# Nanobody substitutions against a polymerase beta nucleotidyltransferase domain

The target is a polymerase beta nucleotidyltransferase domain-containing protein from Burkholderiales.

Target sequence, possibly a single domain: MSQPKDFGLSQRALDALRALFATCGPVRRAIVYGSRAKGNFREGSDIDIALDAPDLPFDALLRLSTQIDDLMLPWQVDLAVVSQIDNPDLLAHIDRVGKVLWKRPAAENSDHAR

Starting nanobody, numbered sequentially along the chain: QVQLVESGGGLVQAGGSLRLSCAASGRSLSDYVLAWFRQAPGKEREFVAAVDIDGDTYYADSVKGRFTISRDNAKNTVFLQMNSLKPEDTAVYYCAAFRYKPGNGPRVTPDYWGQGTQVTVSS

Here is the predicted structure of the unmutated complex.
Amino acid sequence: MSQPKDFGLSQRALDALRALFATCGPVRRAIVYGSRAKGNFREGSDIDIALDAPDLPFDALLRLSTQIDDLMLPWQVDLAVVSQIDNPDLLAHIDRVGKVLWKRPAAENSDHAR
Amino acid sequence: QVQLVESGGGLVQAGGSLRLSCAASGRSLSDYVLAWFRQAPGKEREFVAAVDIDGDTYYADSVKGRFTISRDNAKNTVFLQMNSLKPEDTAVYYCAAFRYKPGNGPRVTPDYWGQGTQVTVSS
Repeated sequence: MSQPKDFGLSQRALDALRALFATCGPVRRAIVYGSRAKGNFREGSDIDIALDAPDLPFDALLRLSTQIDDLMLPWQVDLAVVSQIDNPDLLAHIDRVGKVLWKRPAAENSDHAR
Repeated sequence: QVQLVESGGGLVQAGGSLRLSCAASGRSLSDYVLAWFRQAPGKEREFVAAVDIDGDTYYADSVKGRFTISRDNAKNTVFLQMNSLKPEDTAVYYCAAFRYKPGNGPRVTPDYWGQGTQVTVSS
């Protein structure tokens, strides 16, 4: 996918979410799935986001969730971590319909920090 | 309607102990991740501890070894035992309940927050 879609969100909401993900170093991608990715959502539908973040500590995940809640968005944002999903039907769904909301820039193809 | 009510806060001297309780009403939270956060004046709210639905516990580095989180699902209550308190532990402490959806792994979306209880640790 060469360009993220708006998923039924305002540009302000998209920018705010992307800014938060950018500040959370272990997050490599944020992937929208569910109805917002398929385009069949209703007004007020939750936004389901799967994080490609295998090194994200649990406390950092909880802190990220509270930072998103503090944005006071009119919709509920549900976060899941891809590496912790054990439901194969959900993983297949994310692979099939998932759309990247944000990806950490690839300008550092040589791994610089560990 | 779901309500989380914290109690057990107060004033304590450095080195002392407090036990916070957070009782939930309106629904069972046995399927939720239960957590404590705190906020000191002029600071962002920060994570303290969590207990997931399987009973596994997680702690911020600043409280490891001093604080213990536990839950009693029959009483719909989460606790925070705080030992060896320091002045930097001074904050308003909030309990929170985060949704968990079986089969999809842990999903940590905050559904409920308490109103907070003040903990003040004097030197």

All structures and binding effects here are computed, and none is measured.

## Step 1: N104D

Is N104D predicted to be neutral for binding? Yes, it roughly matches the starting design, which remains the reference, meaning the best design so far. The binder's N104, in CDR3, hydrogen-bonds to target N87 and rests against L90. Aspartate keeps only the L90 contact, suggesting that the hydrogen bond contributes little here.

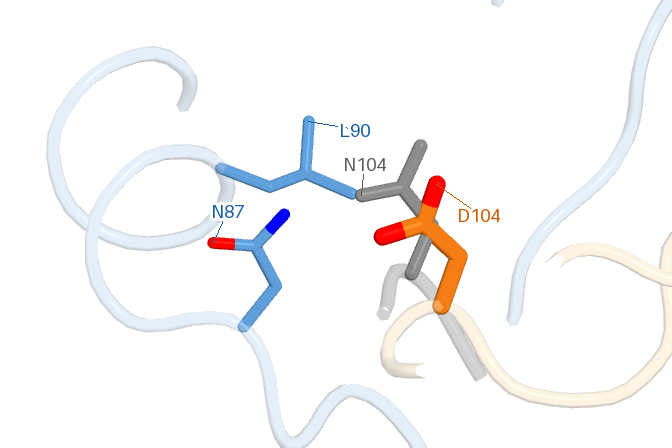
N104D near target N87 and L90, with the old side chain gray, the new one orange and target residues blue. Here and below, any dashes link polar atoms that lie close in one sampled model; the text follows the consensus of the predictions, so the two can differ.

## Step 2: Y58L

What affinity change is expected for Y58L? A decrease, so the reference stays. The binder's Y58, in CDR2, packs against the target's F58, whereas the leucine variant cannot be placed reliably on the target. Leucine is hydrophobic too, but probably makes a poorer partner for phenylalanine than a broad, flat ring does.

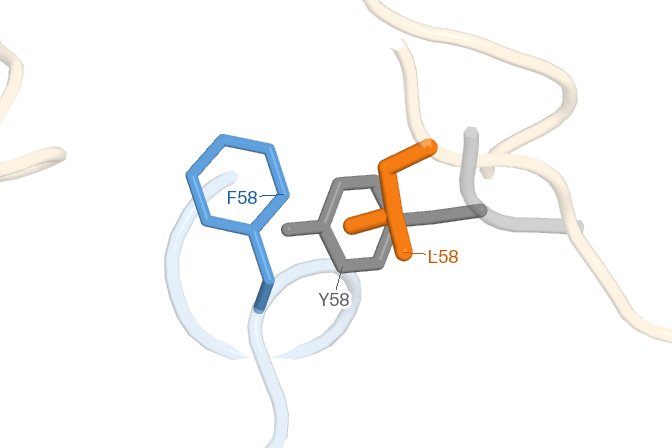
Y58L beside the target's F58.

## Step 3: A35D and N104G

Do A35D and N104G loosen the binder's predicted hold? Yes, and neither is kept. The binder's A35, in CDR1, only grazes target L62, while N104 meets N87 and L90. The variant's position is uncertain. A charge near a hydrophobic residue could be costly, as could a floppier CDR3, but the two effects cannot be separated.

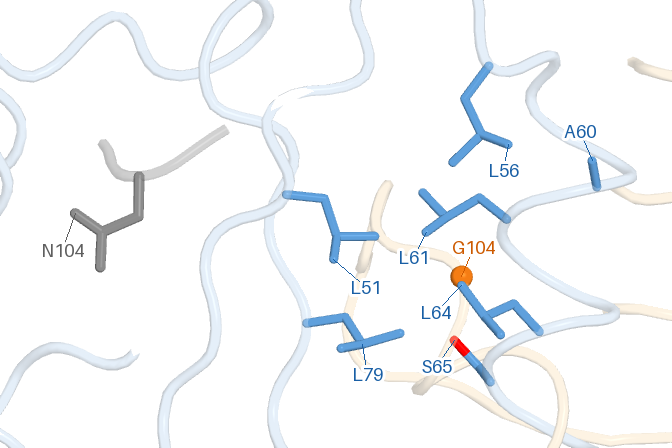
N104G laid onto the earlier design's pose, with target residues including L61, S65 and L79.

## Step 4: A50M and Y58V

Is pairing A50M with Y58V neutral in the model? No, it is detrimental, and the pair is dropped. In the binder's CDR2, A50 lies at the edge of target L62 and Y58 meets target F58. No dependable arrangement emerges for the variant. Losing the ring again may explain this, though methionine could also crowd the interface.

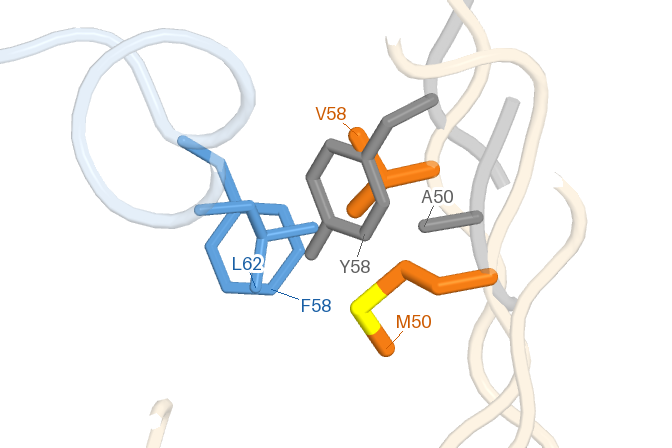
Y58V and A50M near target F58 and L62.

## Step 5: R107N

How is affinity expected to change with R107N? Hardly at all, so the reference stands. The binder's R107, in CDR3, forms salt bridges with target D48 and D78 and packs against D78, L79 and A80. Asparagine gives up the bridges and A80, but still touches D78 and L79 and hydrogen-bonds to the L79 backbone. That bond may compensate, or the bridges may be worth less than they appear.

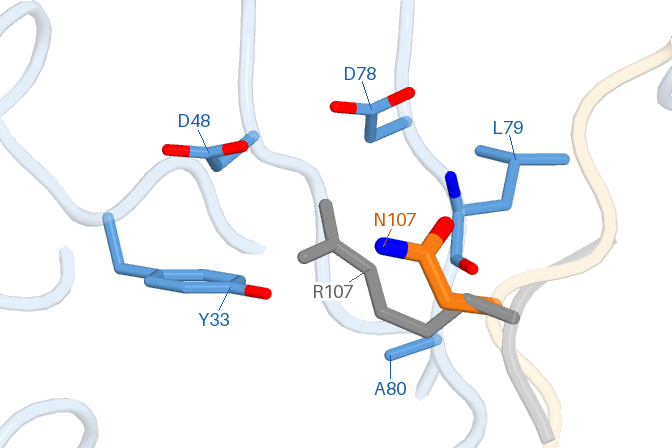
R107N among target Y33, D48, D78, L79 and A80.

## Step 6: Y58N and P110G

Do Y58N and P110G weaken the modelled grip? Yes, and both are discarded. They remove the binder's ring from target F58 and its CDR3 proline from target S65 and D69, and the model no longer settles on a binding position. Lost packing and added loop flexibility are both plausible causes.

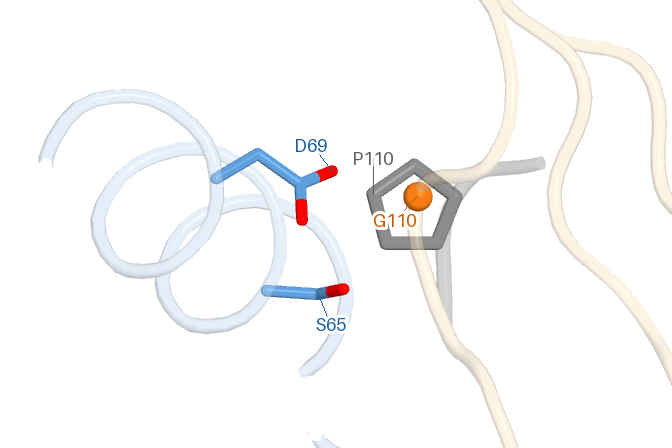
P110G near target S65 and D69.

## Step 7: F98D

Is F98D computed to be a neutral change? No, it harms binding and is not retained. The binder's F98, in CDR3, lies against L62 and T66 on a target helix. With aspartate, the complex cannot be modelled with confidence. A short, charged side chain is probably ill suited to covering this largely nonpolar surface.

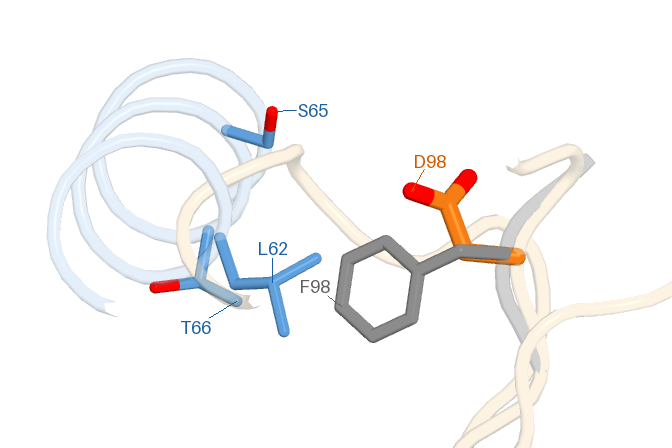
F98D laid onto the earlier design's pose, with target L62, S65 and T66.

## Step 8: G105T and R107K

What affinity change is expected from G105T with R107K? An increase, and this variant becomes the reference. The binder's G105 scarcely reaches target Q84, whereas threonine packs against L90. K107 keeps the salt bridge to target D48 and the packing on D78, but loses the D78 bridge and the contacts with L79 and A80. The binder's N104 shifts its packing from L90 to N87, and V108 leaves target F58. Threonine's new contact may help, but neither substitution is tested alone.

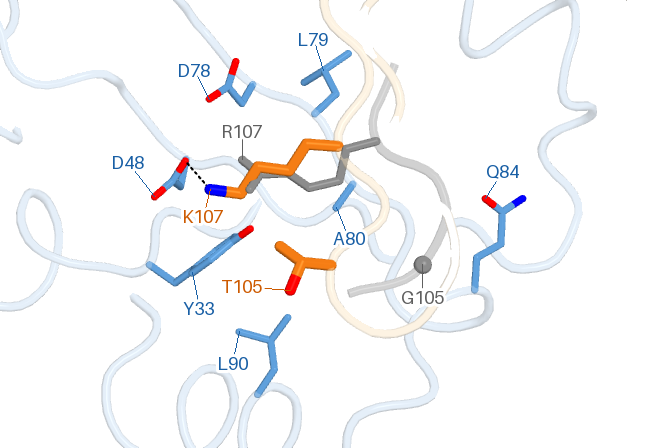
R107K and G105T with target residues including D48, D78, Q84 and L90.

## Step 9: F98I and R99P

Do F98I and R99P reduce the predicted hold? Yes, sharply, so the reference is unchanged. In its CDR3, F98 contacts target L62 and R99 hydrogen-bonds to Q76. The variant has no trustworthy placement. Isoleucine may cover the helix less well than a ring, while proline cannot donate that hydrogen bond and may distort the loop.

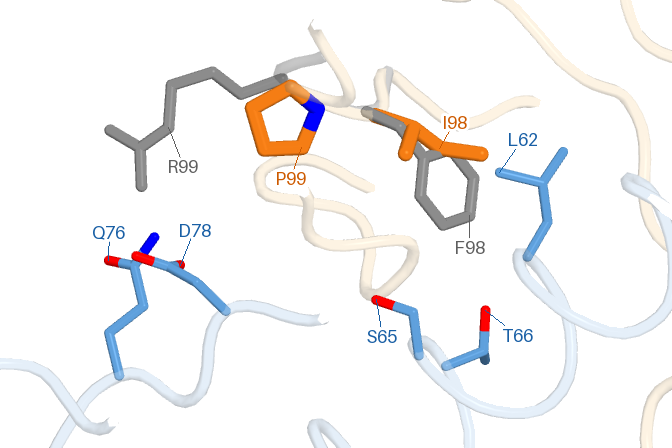
F98I and R99P laid onto the earlier design's pose, with target L62, S65, T66, Q76 and D78.

## Step 10: V108L and D111P

Are V108L and D111P together predicted to be neutral? No, they are strongly beneficial, and both enter the reference. At binder position 108, leucine keeps valine's packing on target L61 and its backbone pairing with L79, adds L62, and loses a hydrogen bond to S65. The binder's D111 has no lasting contact, but proline packs against target D69.

Elsewhere, the binder's V33, D52 and F98 gain contacts with target L62, F58 and S65 respectively, while T109 leaves Q76. Leucine may fill the hydrophobic patch better, and proline may stiffen CDR3 while removing a negative charge near D69. Their separate contributions are unknown.

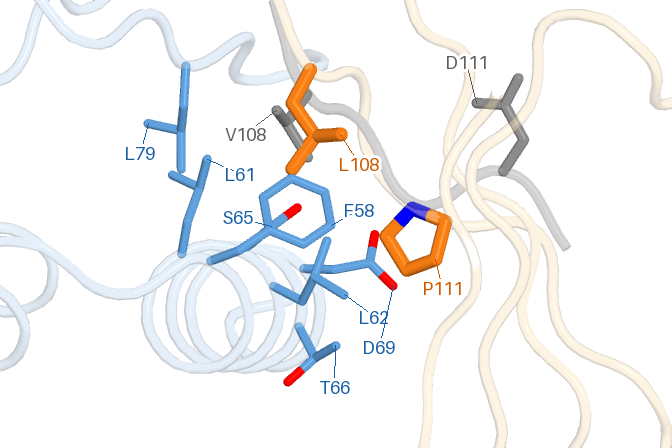
V108L and D111P with target residues including L61, L62, D69 and L79.

## Step 11: D52M and L108F

What is expected of affinity with D52M and L108F? A large decrease, so neither is adopted. In the binder's CDR2, methionine touches target F58 just as D52 does. F108 retains target L61 and the backbone pairing with L79, but both it and the binder's V33 lose L62. The ring may be too bulky here, although an effect of methionine cannot be excluded.

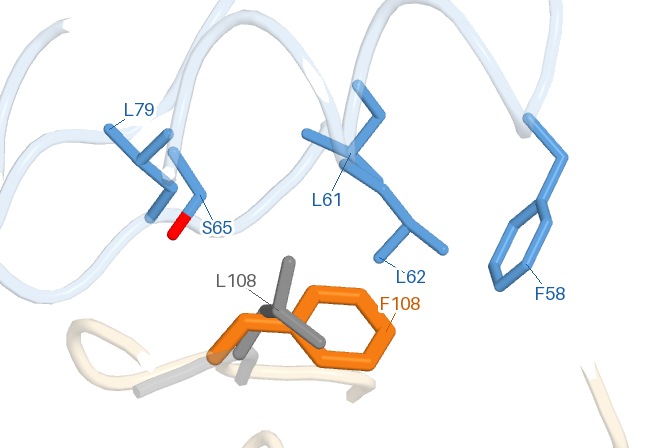
L108F among target F58, L61, L62, S65 and L79.

## Step 12: A50P and P106F

Is the modelled hold weaker with A50P and P106F? Yes, much weaker, and the reference stays. Local contacts explain little: binder position 50 still skims target L62, and 106 still meets Q84 and I85. The binder's Y58 gains target D59, but F37 loses L62, D52 loses F58, and K107 loses a salt bridge to D78 that is present in this reference. Either substitution might shift how the binder sits.

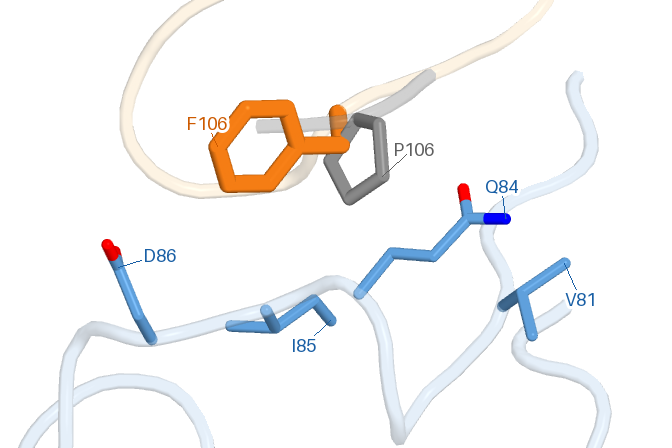
P106F near target V81, Q84, I85 and D86.

## Step 13: K107R and P111R

Is combining K107R with P111R neutral by prediction? No, it is highly detrimental and is set aside. The binder's R107 still touches target D78 but lacks lysine's salt bridges to D48 and D78. R111 finds no stable partner, giving up proline's contact with D69. The binder's L108 gains a backbone hydrogen bond to S65, while D52, F98 and P110 lose target F58, T66 and Q76 respectively. Arginine at 107 forms both bridges in the starting design, so their loss may reflect a changed loop shape.

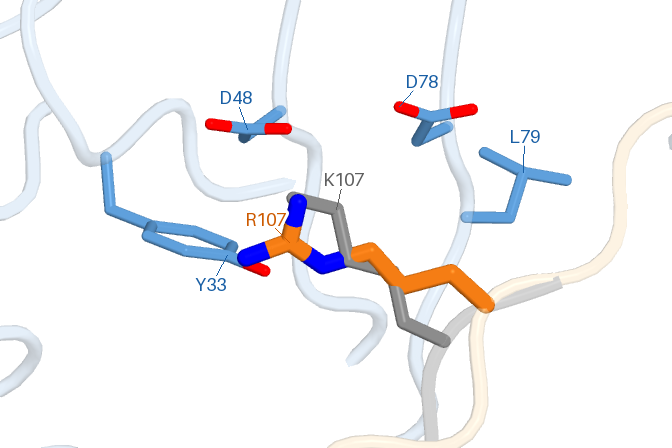
K107R near target Y33, D48, D78 and L79.

## Step 14: P106A

What is the expected affinity change for P106A? An increase, making this the new reference. Alanine preserves proline's packing against target Q84 and I85. The binder's N104 gains backbone-to-backbone hydrogen bonds with target D86 and N87, although D52 loses F58. Removing the proline ring may let CDR3 align more closely with this target loop.

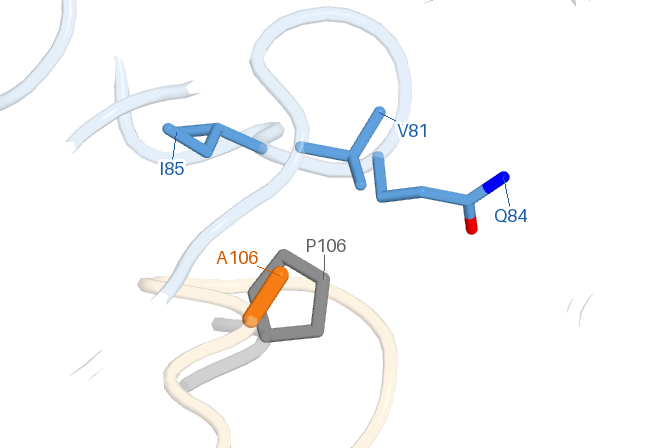
P106A near target V81, Q84 and I85.

## Step 15: Y58F

Does Y58F lessen the predicted hold? No, it is about the same, and the reference keeps tyrosine. The binder's new phenylalanine packs against the target's F58 as tyrosine does. Given the declines in the leucine, valine and asparagine variants, the ring appears to matter and the hydroxyl appears dispensable.

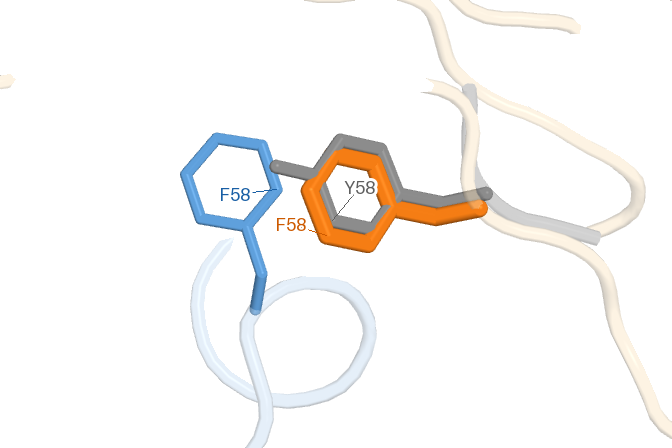
Y58F beside the target's F58.

## Step 16: A50G and Y100E

Are A50G and Y100E jointly neutral in the model? No, they are very damaging and are not carried forward. Binder position 50 trades a faint contact with target L62 for one with F58. In CDR3, Y100 packs against target F58, but glutamate makes no consistent contact.

The binder's F47, N104 and P110 gain packing on target F58, D86 and D69 respectively. However, N104 loses hydrogen bonds to D86 and N87, and K107 loses its D78 bridge. Exchanging a ring for a charge beside F58 is a plausible cause, though glycine may contribute.

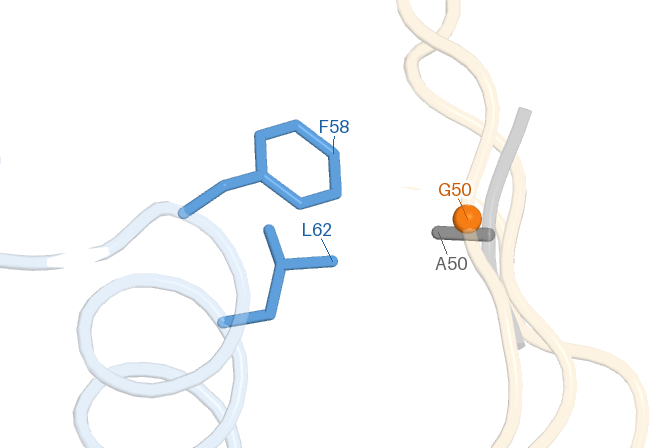
A50G near target F58 and L62.

## Step 17: V33Y and P111S

How is affinity expected to respond to V33Y and P111S? It falls steeply, so both are left out. The binder's V33, in CDR1, touches target F58 and L62, while tyrosine reaches only F58. S111 loses proline's packing on target D69. The binder's Y100 gains L61, but F98 loses T66. Tyrosine may be too large, serine may leave the loop too loose, or both.

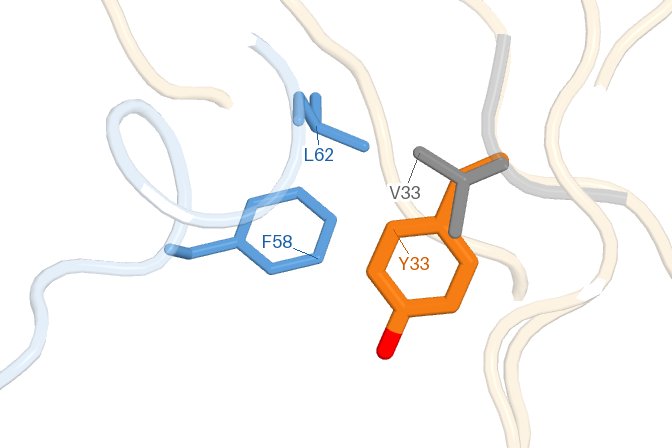
V33Y near target F58 and L62.

## The final design

The best design comes from step 14 and carries G105T, P106A, R107K, V108L and D111P, all in CDR3. It has a confidently modelled interface and is predicted to bind far better than the starting nanobody.

Final sequence: QVQLVESGGGLVQAGGSLRLSCAASGRSLSDYVLAWFRQAPGKEREFVAAVDIDGDTYYADSVKGRFTISRDNAKNTVFLQMNSLKPEDTAVYYCAAFRYKPGNTAKLTPPYWGQGTQVTVSS

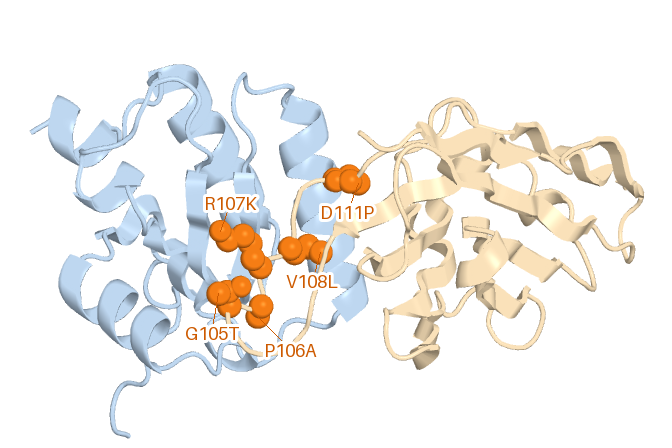
The final complex, with the target pale blue, the binder pale orange and side chains that differ from the start as orange spheres.

## What this target wants from a binder

The predictions favor close hydrophobic coverage of the target helix bearing F58, L61, L62 and T66. In the binder, this means an aromatic ring at 58, either tyrosine or phenylalanine, with F98 and Y100 retained and moderately sized aliphatic side chains at V33 and L108. The framework's F37, F47 and W113 also pack along this helix, and R45 forms a salt bridge with target D70, though none of these is varied.

Elsewhere in CDR3, the favored design has alanine at 106 against target Q84 and I85, threonine at 105 against L90, and proline at 111 against D69. The backbone of binder position 104 pairs with target D86 and N87, and that of 108 with L79. K107 complements the acidic D48 and D78, although neutral asparagine is tolerated there in the starting design.

The predictions disfavor leucine at binder position 58 and aspartate at 98. Less certainly, because the evidence comes from paired substitutions, they argue against charges at 35 or 100, large rings at 33, 106 or 108, and replacing A50, R99, P110 or P111.